# Recognition of hydroxymethylglutaryl-CoA reductase by an antibody Fv

The target was hydroxymethylglutaryl-CoA reductase from Chloroflexota, possibly a single domain of it: MKIPGFILKRLYVKSSLRRVPGGFQFQLRNSLGSGYAKRVLPLKIDAFTVLPGKTSFEVDGKSTNFEDVDESTPFTLGMNKTTTIRCEYNDLSSGLHTIEMSFEVAGLGILSFNFSDFIE

The starting Fv, with its heavy chain (HC) and light chain (LC) each numbered sequentially: VH: QVHLVQSGAEVKEPGSSVTVSCKASGGSVSSNKDSWVRQAPGQGLEWMGGILRDVGYPTSAQRFQGRVTFTADESTTTVYMDLSSLRSDDTAVYYCARQYNDDDDDSPSRESPVMDSWGQGTLVTVSS VL: EIVMTQSPATLSLSSGERATLSCRASRSVLNFLAWYQQKPGQAPRLLIYDASNLETGFSARFAGSGSGTEFTLTISSLQSEDSAIYYCQQNEFFTPYTFGQGTKVEIK

A model of the two together, with the target as the first chain:
Amino acid sequence: MKIPGFILKRLYVKSSLRRVPGGFQFQLRNSLGSGYAKRVLPLKIDAFTVLPGKTSFEVDGKSTNFEDVDESTPFTLGMNKTTTIRCEYNDLSSGLHTIEMSFEVAGLGILSFNFSDFIE
Amino acid sequence: QVHLVQSGAEVKEPGSSVTVSCKASGGSVSSNKDSWVRQAPGQGLEWMGGILRDVGYPTSAQRFQGRVTFTADESTTTVYMDLSSLRSDDTAVYYCARQYNDDDDDSPSRESPVMDSWGQGTLVTVSS
Amino acid sequence: EIVMTQSPATLSLSSGERATLSCRASRSVLNFLAWYQQKPGQAPRLLIYDASNLETGFSARFAGSGSGTEFTLTISSLQSEDSAIYYCQQNEFFTPYTFGQGTKVEIK
């Protein structure tokens, strides 16, 4: 059973894409169901891949770099938690951008979704 | 407290179909995740599938794919399970269950969609 | 599919004794594990959520523990009303939900 990208897209918090010092951030909030991934792939921004050491996620005040995700330190999606994705990427122009997030789930392989939103 | 009331017991012939309904009333009826679980006589619990009502997205266990359909009628707060091509080994009690969705109800915060409310069960008997 | 294996199949104990029920997952489910209690003729009731949190309305005699692949339900002092079948269930969204086969707890 593979979860389609249009269902996974519902993780994205509409209008959460914004600039921060050193780059940009956006948020995920999970109301779909509990799950975890043992690997998170580098973000793609308008089809360009961001270097793995430049992206992190924060939940419950704890920040983890994408490159540090593994079986013992998974990317966990618990119900009703907000996850903030921060990316050190300063070349993002004002306007509409498309971001693709991909992650590896044991037994299912790589799942992906994308969203498009505006940034000032 | 939400109460889930299921339709009554049914006796069916092999090859026929059954529809079991599950109506929510009382308490908060705002949960948008529902599951169906069956239990053959003297056996354990078996998850059949369910529906994410806000998206209209059904899921089912692989062994039931092609035979089971899950639907919802929001105007009557009722969900339905339709099982076709019945066989004698489909004889079971069929339960509907409401799954935890978020913190907006009065339930304690939880990290997973546990089945926190259950209907009373519907016995479906498939002859010989 | 994640296979959930419970042991023992039946646990017969005297009132006041400590019961220990085991549940094993075929791969890690982190803490996405629930326990349900089912008495004869009744629907299951949620007992433990998120591996270790007791549902409202149950005695503190019930405790859940474990994470990953190994989980335990403990009843510290069995009472007659605890006679039931107990099921563990993983609820990892990306895979079909699965239940263990159950452990029947009996009072001698």
């Amino acid at each position: 059973m593979k979860i389609p990208g249009f269902i996974l897209k519902r993780l994205y918090v509409k209008s959460s894409l914004r600039r921060v010092p050193g780059g940009f951030q956006f948020q995920l909030r999970n109301s779909l169901g509990s799950g975890y991934a043992k690997r998170v792939l580098p973000l793609k921004i308008d089809a360009f891949t961001v270097l793995p050491g430049k992206t992190s996620f924060e939940v419950d005040g704890k920040s983890t770099n994408f490159e540090d995700v593994d079986e013992s330190t998974p990317f966990t999606l618990g119900m009703n938690k907000t996850t903030t994705i921060r990316c050190e990427y300063n070349d993002l122009s004002s306007g509409l951008h498309t971001i693709e997030m991909s992650f590896e789930v044991a037994g299912l392989g790589i799942l992906s979704f994308n969203f498009s939103d505006f940034i000032e | 407290q939400v109460h889930l009331v299921q339709s009554g017991a049914e006796v069916k012939e092999p090859g026929s179909s059954v529809t079991v309904s599950c109506k929510a009333s009382g308490g908060s009826v705002s949960s948008n995740k529902d599951s169906w679980v069956r239990q053959a006589p003297g056996q354990g619990l078996e998850w059949m599938g369910g529906i994410l009502r806000d998206v209209g997205y059904p899921t089912s266990a692989q062994r039931f794919q092609g035979r089971v359909t899950f639907t919802a009628d929001e105007s009557t707060t009722t969900v339905y399970m339709d099982l076709s091509s019945l066989r004698s080994d489909d004889t079971a009690v069929y339960y509907c269950a409401r799954q935890y969705n978020d913190d907006d109800d009065d339930s304690p915060s939880r990290e997973s969609p546990v089945m926190d409310s259950w209907g009373q069960g519907t016995l479906v008997t498939v002859s010989s | 599919e994640i296979v959930m294996t419970q042991s023992p199949a039946t646990l017969s104990l005297s009132s006041g004794e400590r019961a220990t029920l085991s549940c094993r997952a075929s791969r890690s489910v982190l803490n996405f594990l629930a326990w349900y209690q089912q008495k004869p003729g009744q629907a299951p009731r949620l007992l433990i959520y998120d591996a270790s949190n007791l549902e409202t309305g149950f005695s503190a005699r019930f405790a859940g523990s474990g994470s990953g692949t190994e989980f335990t339900l403990t009843i510290s002092s069995l009472q007659s009303e605890d006679s039931a079948i107990y099921y563990c269930q993983q609820n990892e969204f990306f895979t079909p939900y699965t239940f263990g086969q159950g452990t029947k707890v009996e009072i001698k």

All structures and mutational effects were computed, and none was measured in an experiment.

## The light-chain loops and CDR-H2

The first design changed LC Leu30 to Gln in CDR-L1 and came out behind the starting sequence in the prediction. Leucine had rested against target Tyr36, Pro74 and Thr76. Glutamine kept the Tyr36 contact and hydrogen-bonded to Thr76, but lost Pro74. Although HC Leu52 and LC Phe32 each gained a contact, the trade of nonpolar surface for a hydrogen bond apparently did not pay.

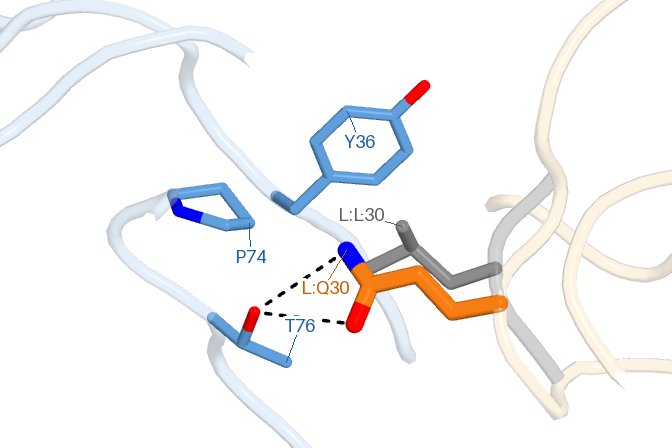
LC Leu30 to Gln beside target Tyr36, Pro74 and Thr76, with the old side chain gray, the new one orange and target residues blue. These views use one predicted model apiece and draw its polar contacts as dashes; the text follows the consensus of the predictions, so the two can differ.

LC Phe93 to Glu, in CDR-L3, was strongly disfavored by the calculation. Phenylalanine had lain against target Ile3, Leu32 and Gly33 while its backbone hydrogen-bonded to that of Ser34. The variant could not be placed reliably, probably because a carboxylate is costly to bury among nonpolar groups.

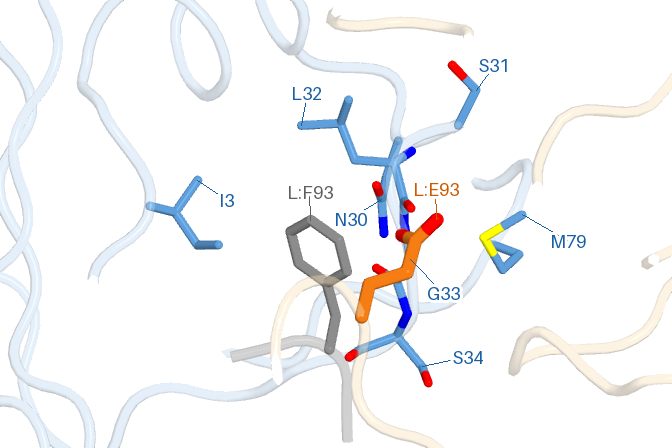
LC Phe93 to Glu, overlaid on the parent's pose, with target Ile3, Leu32, Gly33 and Ser34.

With HC Leu52 changed to Lys in CDR-H2, the design fell far behind the parent sequence. Leucine had only grazed target Leu32, so lost contact hardly explained why no dependable complex emerged. Placing a positive charge near target Leu32 and Arg10 may have been the problem.

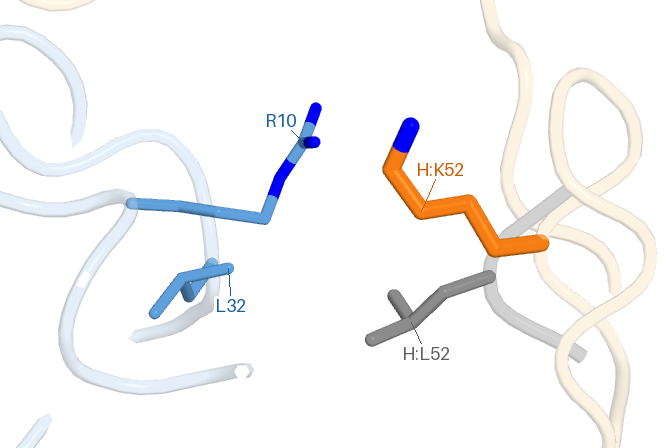
HC Leu52 to Lys, overlaid on the parent's pose, with target Arg10 and Leu32.

The calculation also heavily disfavored LC Phe93 to Thr, which yielded no trustworthy binding mode. Threonine is uncharged, so charge alone could not account for the sensitivity of this position. Its short, partly polar side chain probably covered too little of target Ile3, Leu32 and Gly33.

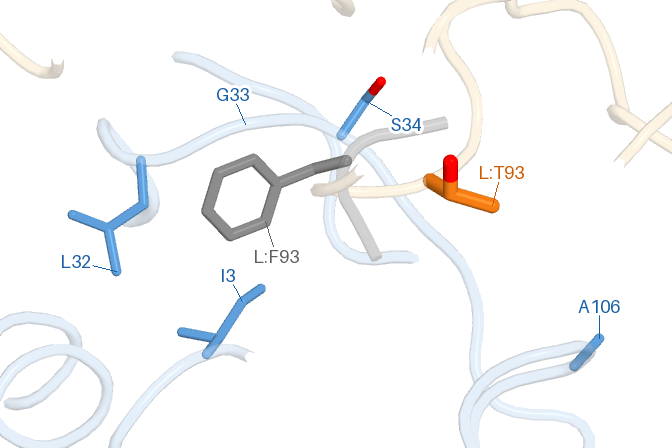
LC Phe93 to Thr near target Ile3, Leu32, Gly33 and Ser34.

HC Tyr57 to Val, in CDR-H2, came out behind in the prediction. The tyrosine ring had spanned target Pro4 and the helical residue Ile7, whereas valine reached only Ile7. LC Phe32 gained a contact with target Gly78, but this seemingly did not make up for the shorter reach.

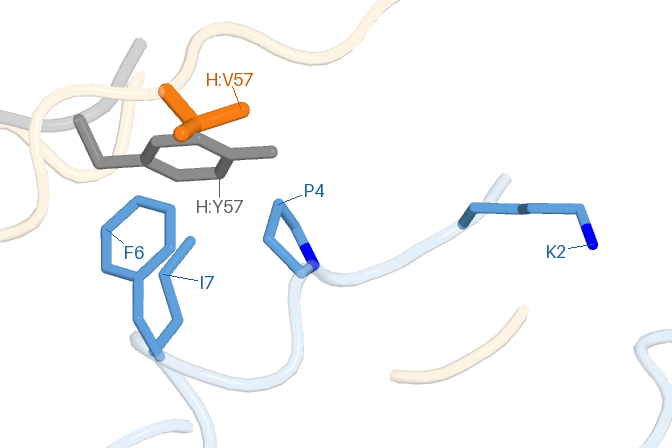
HC Tyr57 to Val beside target Pro4, Phe6 and Ile7.

Changing LC Phe32 to Ala in CDR-L1 put the design far behind the parent sequence. The ring had covered target Ser34 and Gly35, and without it the modelled arrangement became uncertain. Glycine leaves a strand's backbone exposed to a flat aromatic face, which a methyl group presumably could not replace.

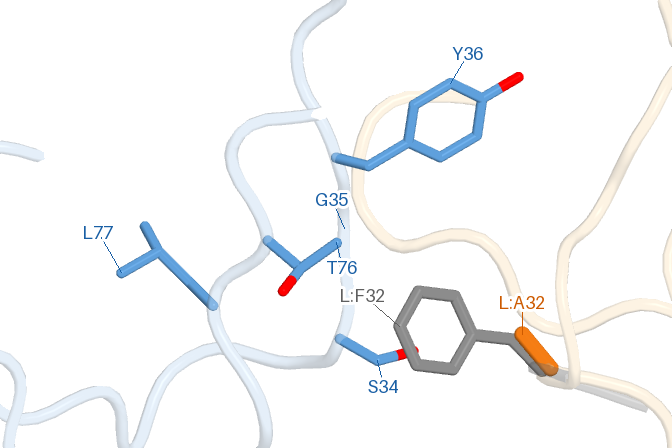
LC Phe32 to Ala near target Ser34, Gly35 and Tyr36.

HC Tyr57 to Gly was disfavored by a wide margin and gave no reliable complex. No side chain remained to meet target Pro4 or Ile7, and glycine may also have loosened the loop. The order of tyrosine, valine and glycine suggested that this site rewarded nonpolar coverage.

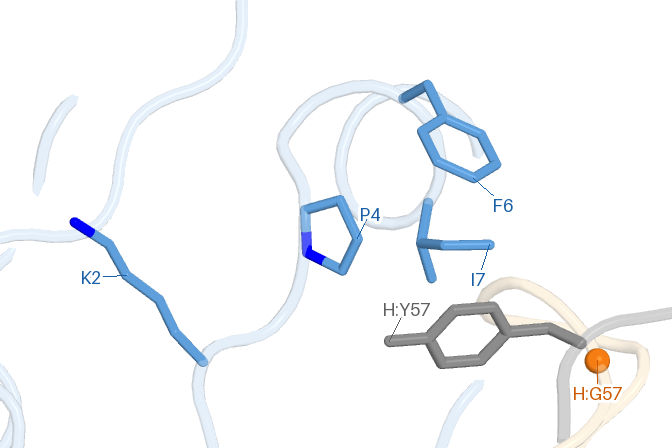
HC Tyr57 to Gly, overlaid on the parent's pose, with target Pro4, Phe6 and Ile7.

## CDR-L3 and the target's nonpolar surface

LC Phe93 to Ile came out about level with the parent sequence, which was retained. Isoleucine lost target Ile3 but lay against Leu32, Gly33 and Ser34 and preserved the backbone pairing with Ser34. Nearby, LC Asn91 gained a hydrogen bond to target Ser34, and LC Phe94 a backbone bond to target Met1. Set beside glutamate and threonine, this implied that the position needed hydrophobic bulk, though not necessarily a ring.

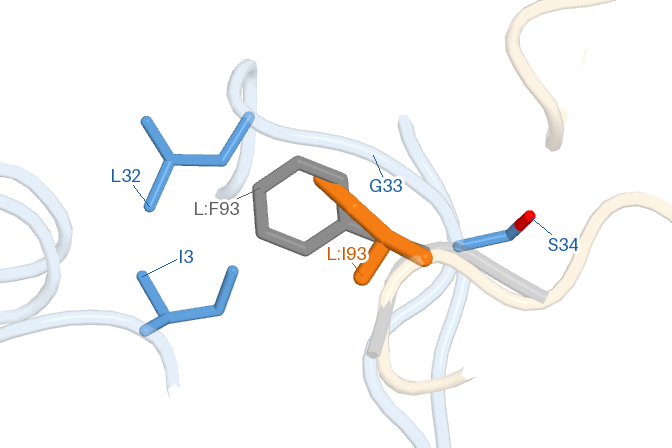
LC Phe93 to Ile with target Ile3, Leu32, Gly33 and Ser34.

At the adjacent position, LC Phe94 to Leu was disfavored. Phenylalanine had nestled among target Gly35, Phe103, Val105, Leu108 and Leu111. Leucine kept the last three and picked up Ile3, but no longer reached Gly35 or Phe103. Hydrophobicity alone seemed insufficient here, with the larger ring filling the site more completely.

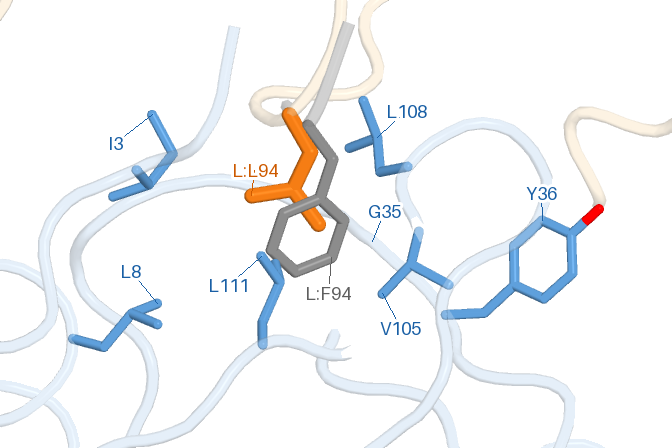
LC Phe94 to Leu among target Ile3, Gly35, Val105, Leu108 and Leu111.

LC Thr95 to Phe came out ahead in the prediction and was carried forward in the new parent sequence. Threonine had made only glancing contact with target Met1, whereas phenylalanine settled against Val105 and Leu108. Elsewhere, LC Phe32 gained target Gly78 and LC Arg27 lost its packing against target Ala106. The benefit probably came from extending the hydrophobic cluster already formed around LC Phe94.

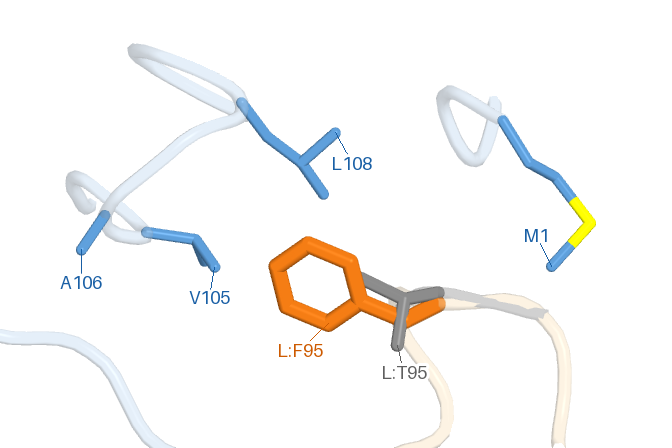
LC Thr95 to Phe with target Met1, Val105, Ala106 and Leu108.

## CDR-H3 beside target Ser34 and Met79

The calculation disfavored HC Ser112 to Gly relative to the new parent sequence. Serine had only skimmed target Ser34 and Met79. In the variant, the backbones of both HC Gly112 and HC Glu111 hydrogen-bonded to target Ser34, and LC Glu92 met target Gly35. However, LC Asn91 lost its own bond to that serine, and LC Leu30 and LC Phe32 each lost a contact. The rearrangement, or the added flexibility, may have cost more than the new bonds returned.

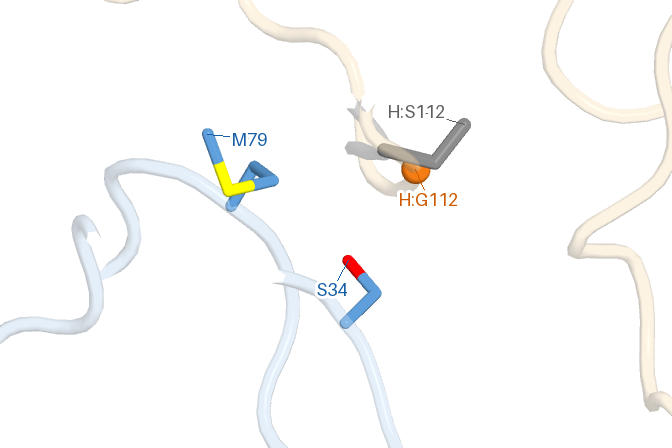
HC Ser112 to Gly beside target Ser34 and Met79.

HC Pro113 to Ser was favored, and it joined LC Phe95 in the parent sequence. Proline had leaned on target Gly33 and Met79. Serine gave up Gly33, kept Met79 and hydrogen-bonded through its backbone to Ser34. Removing the proline ring frees an amide NH and relaxes the backbone, which plausibly allowed this bond.

HC Lys33 also shifted its hydrogen bond from the backbone of target Ser31 to that of Leu32. LC Leu30 and LC Phe32 lost the same contacts as in the preceding design, but this time LC Asn91 kept its bond to target Ser34, which may have contributed to the difference.

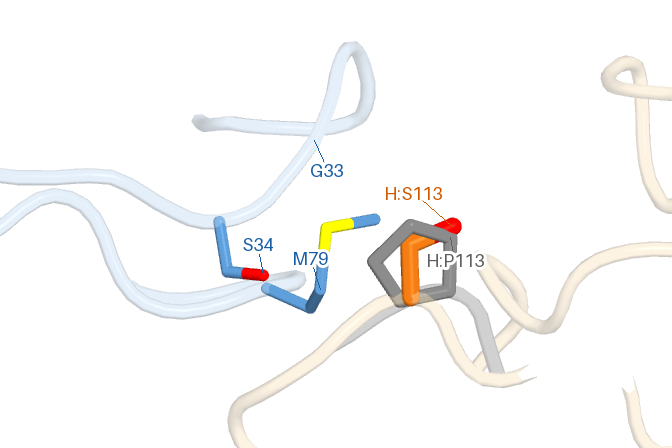
HC Pro113 to Ser with target Gly33, Ser34 and Met79.

## CDR-H2, CDR-H1 and CDR-L3

HC Val55 to Ala, in CDR-H2, left the prediction essentially unchanged and was not adopted. Both side chains rested against target Arg10, so valine's two extra carbons appeared to contribute little.

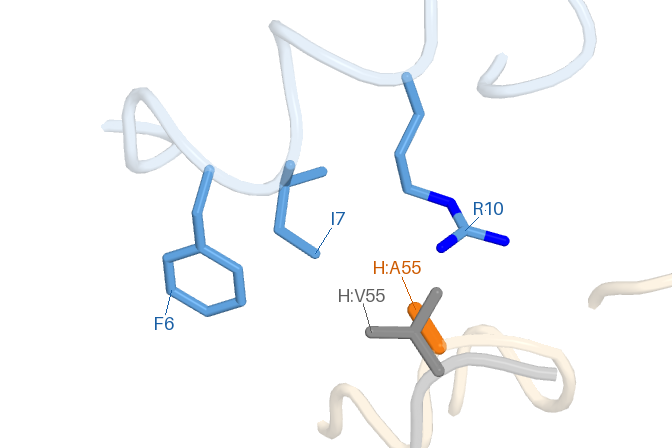
HC Val55 to Ala near target Phe6, Ile7 and Arg10.

For LC Glu92 to Asn, in CDR-L3, the calculation showed no clear preference, and glutamate stayed. Glutamate had packed against target Tyr36, while asparagine merely brushed Ser34, Gly35 and Tyr36. Among other shifts, HC Tyr100 gained a hydrogen bond to target Asn80, and LC Phe94 exchanged target Leu108 for Ile3. Neither the negative charge nor the close Tyr36 contact seemed essential.

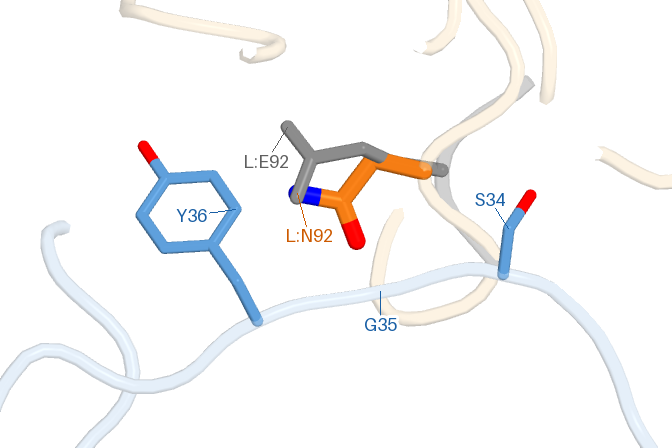
LC Glu92 to Asn beside target Ser34, Gly35 and Tyr36.

HC Lys33 to Asn, in CDR-H1, came out roughly even with the parent sequence and was not kept. Asparagine preserved the hydrogen bond to the backbone of target Leu32 but lost lysine's packing against that residue. New contacts, including a hydrogen bond from HC Asp54 to target Ser31, may have compensated, although LC Phe94 lost target Leu108. A neutral donor appeared to serve as well as a charged one.

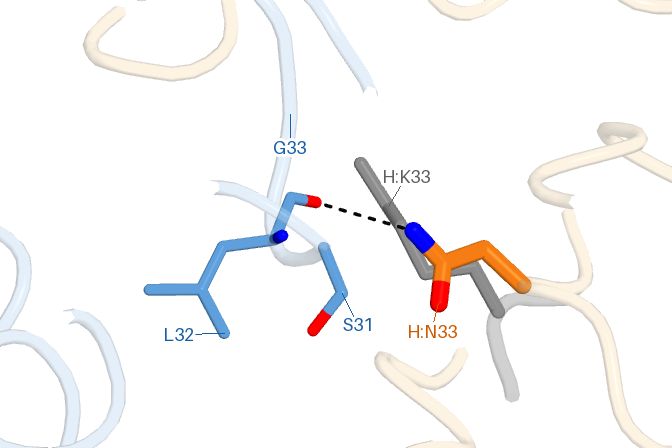
HC Lys33 to Asn with target Ser31, Leu32 and Gly33.

LC Glu92 to Lys came out far behind in the prediction, with no convincing complex. Losing the acid or the packing on target Tyr36 was an unlikely cause, since asparagine had been tolerated. The positive charge or the greater length of lysine was more probably responsible, though the contacts did not show which.

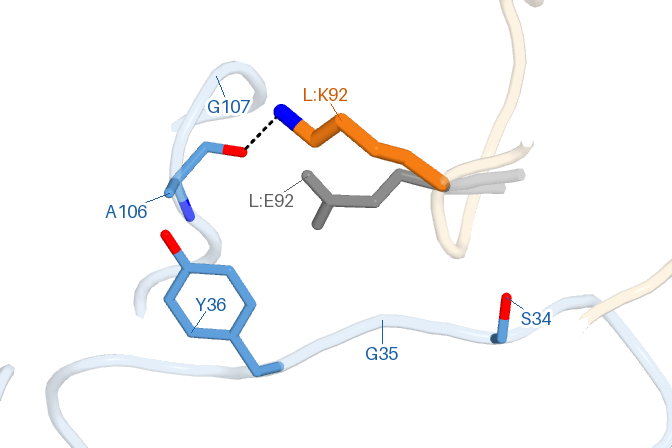
LC Glu92 to Lys near target Ser34, Gly35, Tyr36 and Ala106.

The calculation sharply disfavored LC Phe95 to Pro, and the variant's position on the target could not be established. The ring that had met target Val105 and Leu108 was gone, yet the original threonine had supported a complex without those contacts. Proline therefore probably also distorted CDR-L3, displacing the neighboring LC Phe93 and LC Phe94.

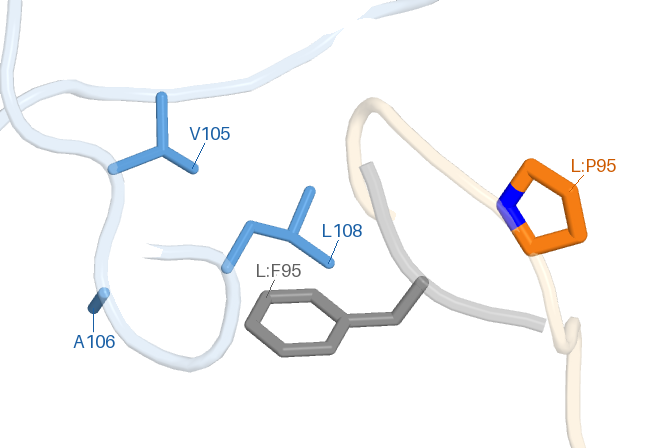
LC Phe95 to Pro near target Val105, Ala106 and Leu108.

## The interface as a whole

The best design carried two mutations, LC Thr95 to Phe and HC Pro113 to Ser. It came out ahead of the starting Fv in the prediction, and its interface was modelled with moderate confidence.

Its sequence was: VH: QVHLVQSGAEVKEPGSSVTVSCKASGGSVSSNKDSWVRQAPGQGLEWMGGILRDVGYPTSAQRFQGRVTFTADESTTTVYMDLSSLRSDDTAVYYCARQYNDDDDDSPSRESSVMDSWGQGTLVTVSS VL: EIVMTQSPATLSLSSGERATLSCRASRSVLNFLAWYQQKPGQAPRLLIYDASNLETGFSARFAGSGSGTEFTLTISSLQSEDSAIYYCQQNEFFFPYTFGQGTKVEIK

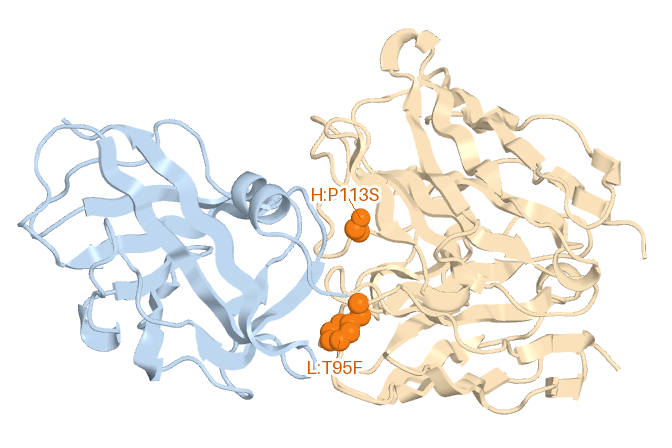
The final complex, with the target pale blue, the binder pale orange and the side chains that differ from the start as orange spheres.

The predictions favored a hydrophobic CDR-L3: phenylalanine or isoleucine at LC 93 against target Leu32 and Gly33, and phenylalanines at LC 94 and LC 95 over the patch around target Val105 and Leu108. They also favored rings at LC 32, on target Ser34 and Gly35, and at HC 57, across target Pro4 and Ile7, along with leucine at LC 30 beside target Tyr36 and Pro74.

Among polar contacts, the favored arrangement surrounded target Ser34 with backbone hydrogen bonds from LC Asn91, LC Phe93 and HC Ser113. HC 33 accepted either lysine or asparagine as a donor, LC 92 glutamate or asparagine, and HC 55 valine or alanine. The salt bridge from HC Asp54 to target Arg10 and the backbone bond from HC Glu111 to target Met79 were present in both the starting and final models, but neither binder residue was mutated to test its importance.

The calculation disfavored shrinking the rings at LC 32, LC 94 and HC 57, polar side chains at LC 30 and LC 93, lysine at HC 52 or LC 92, glycine at HC 112 and proline at LC 95. Overall, the predictions favored broad nonpolar coverage of this target, and rewarded a new hydrogen bond only when the existing packing and bonds largely survived.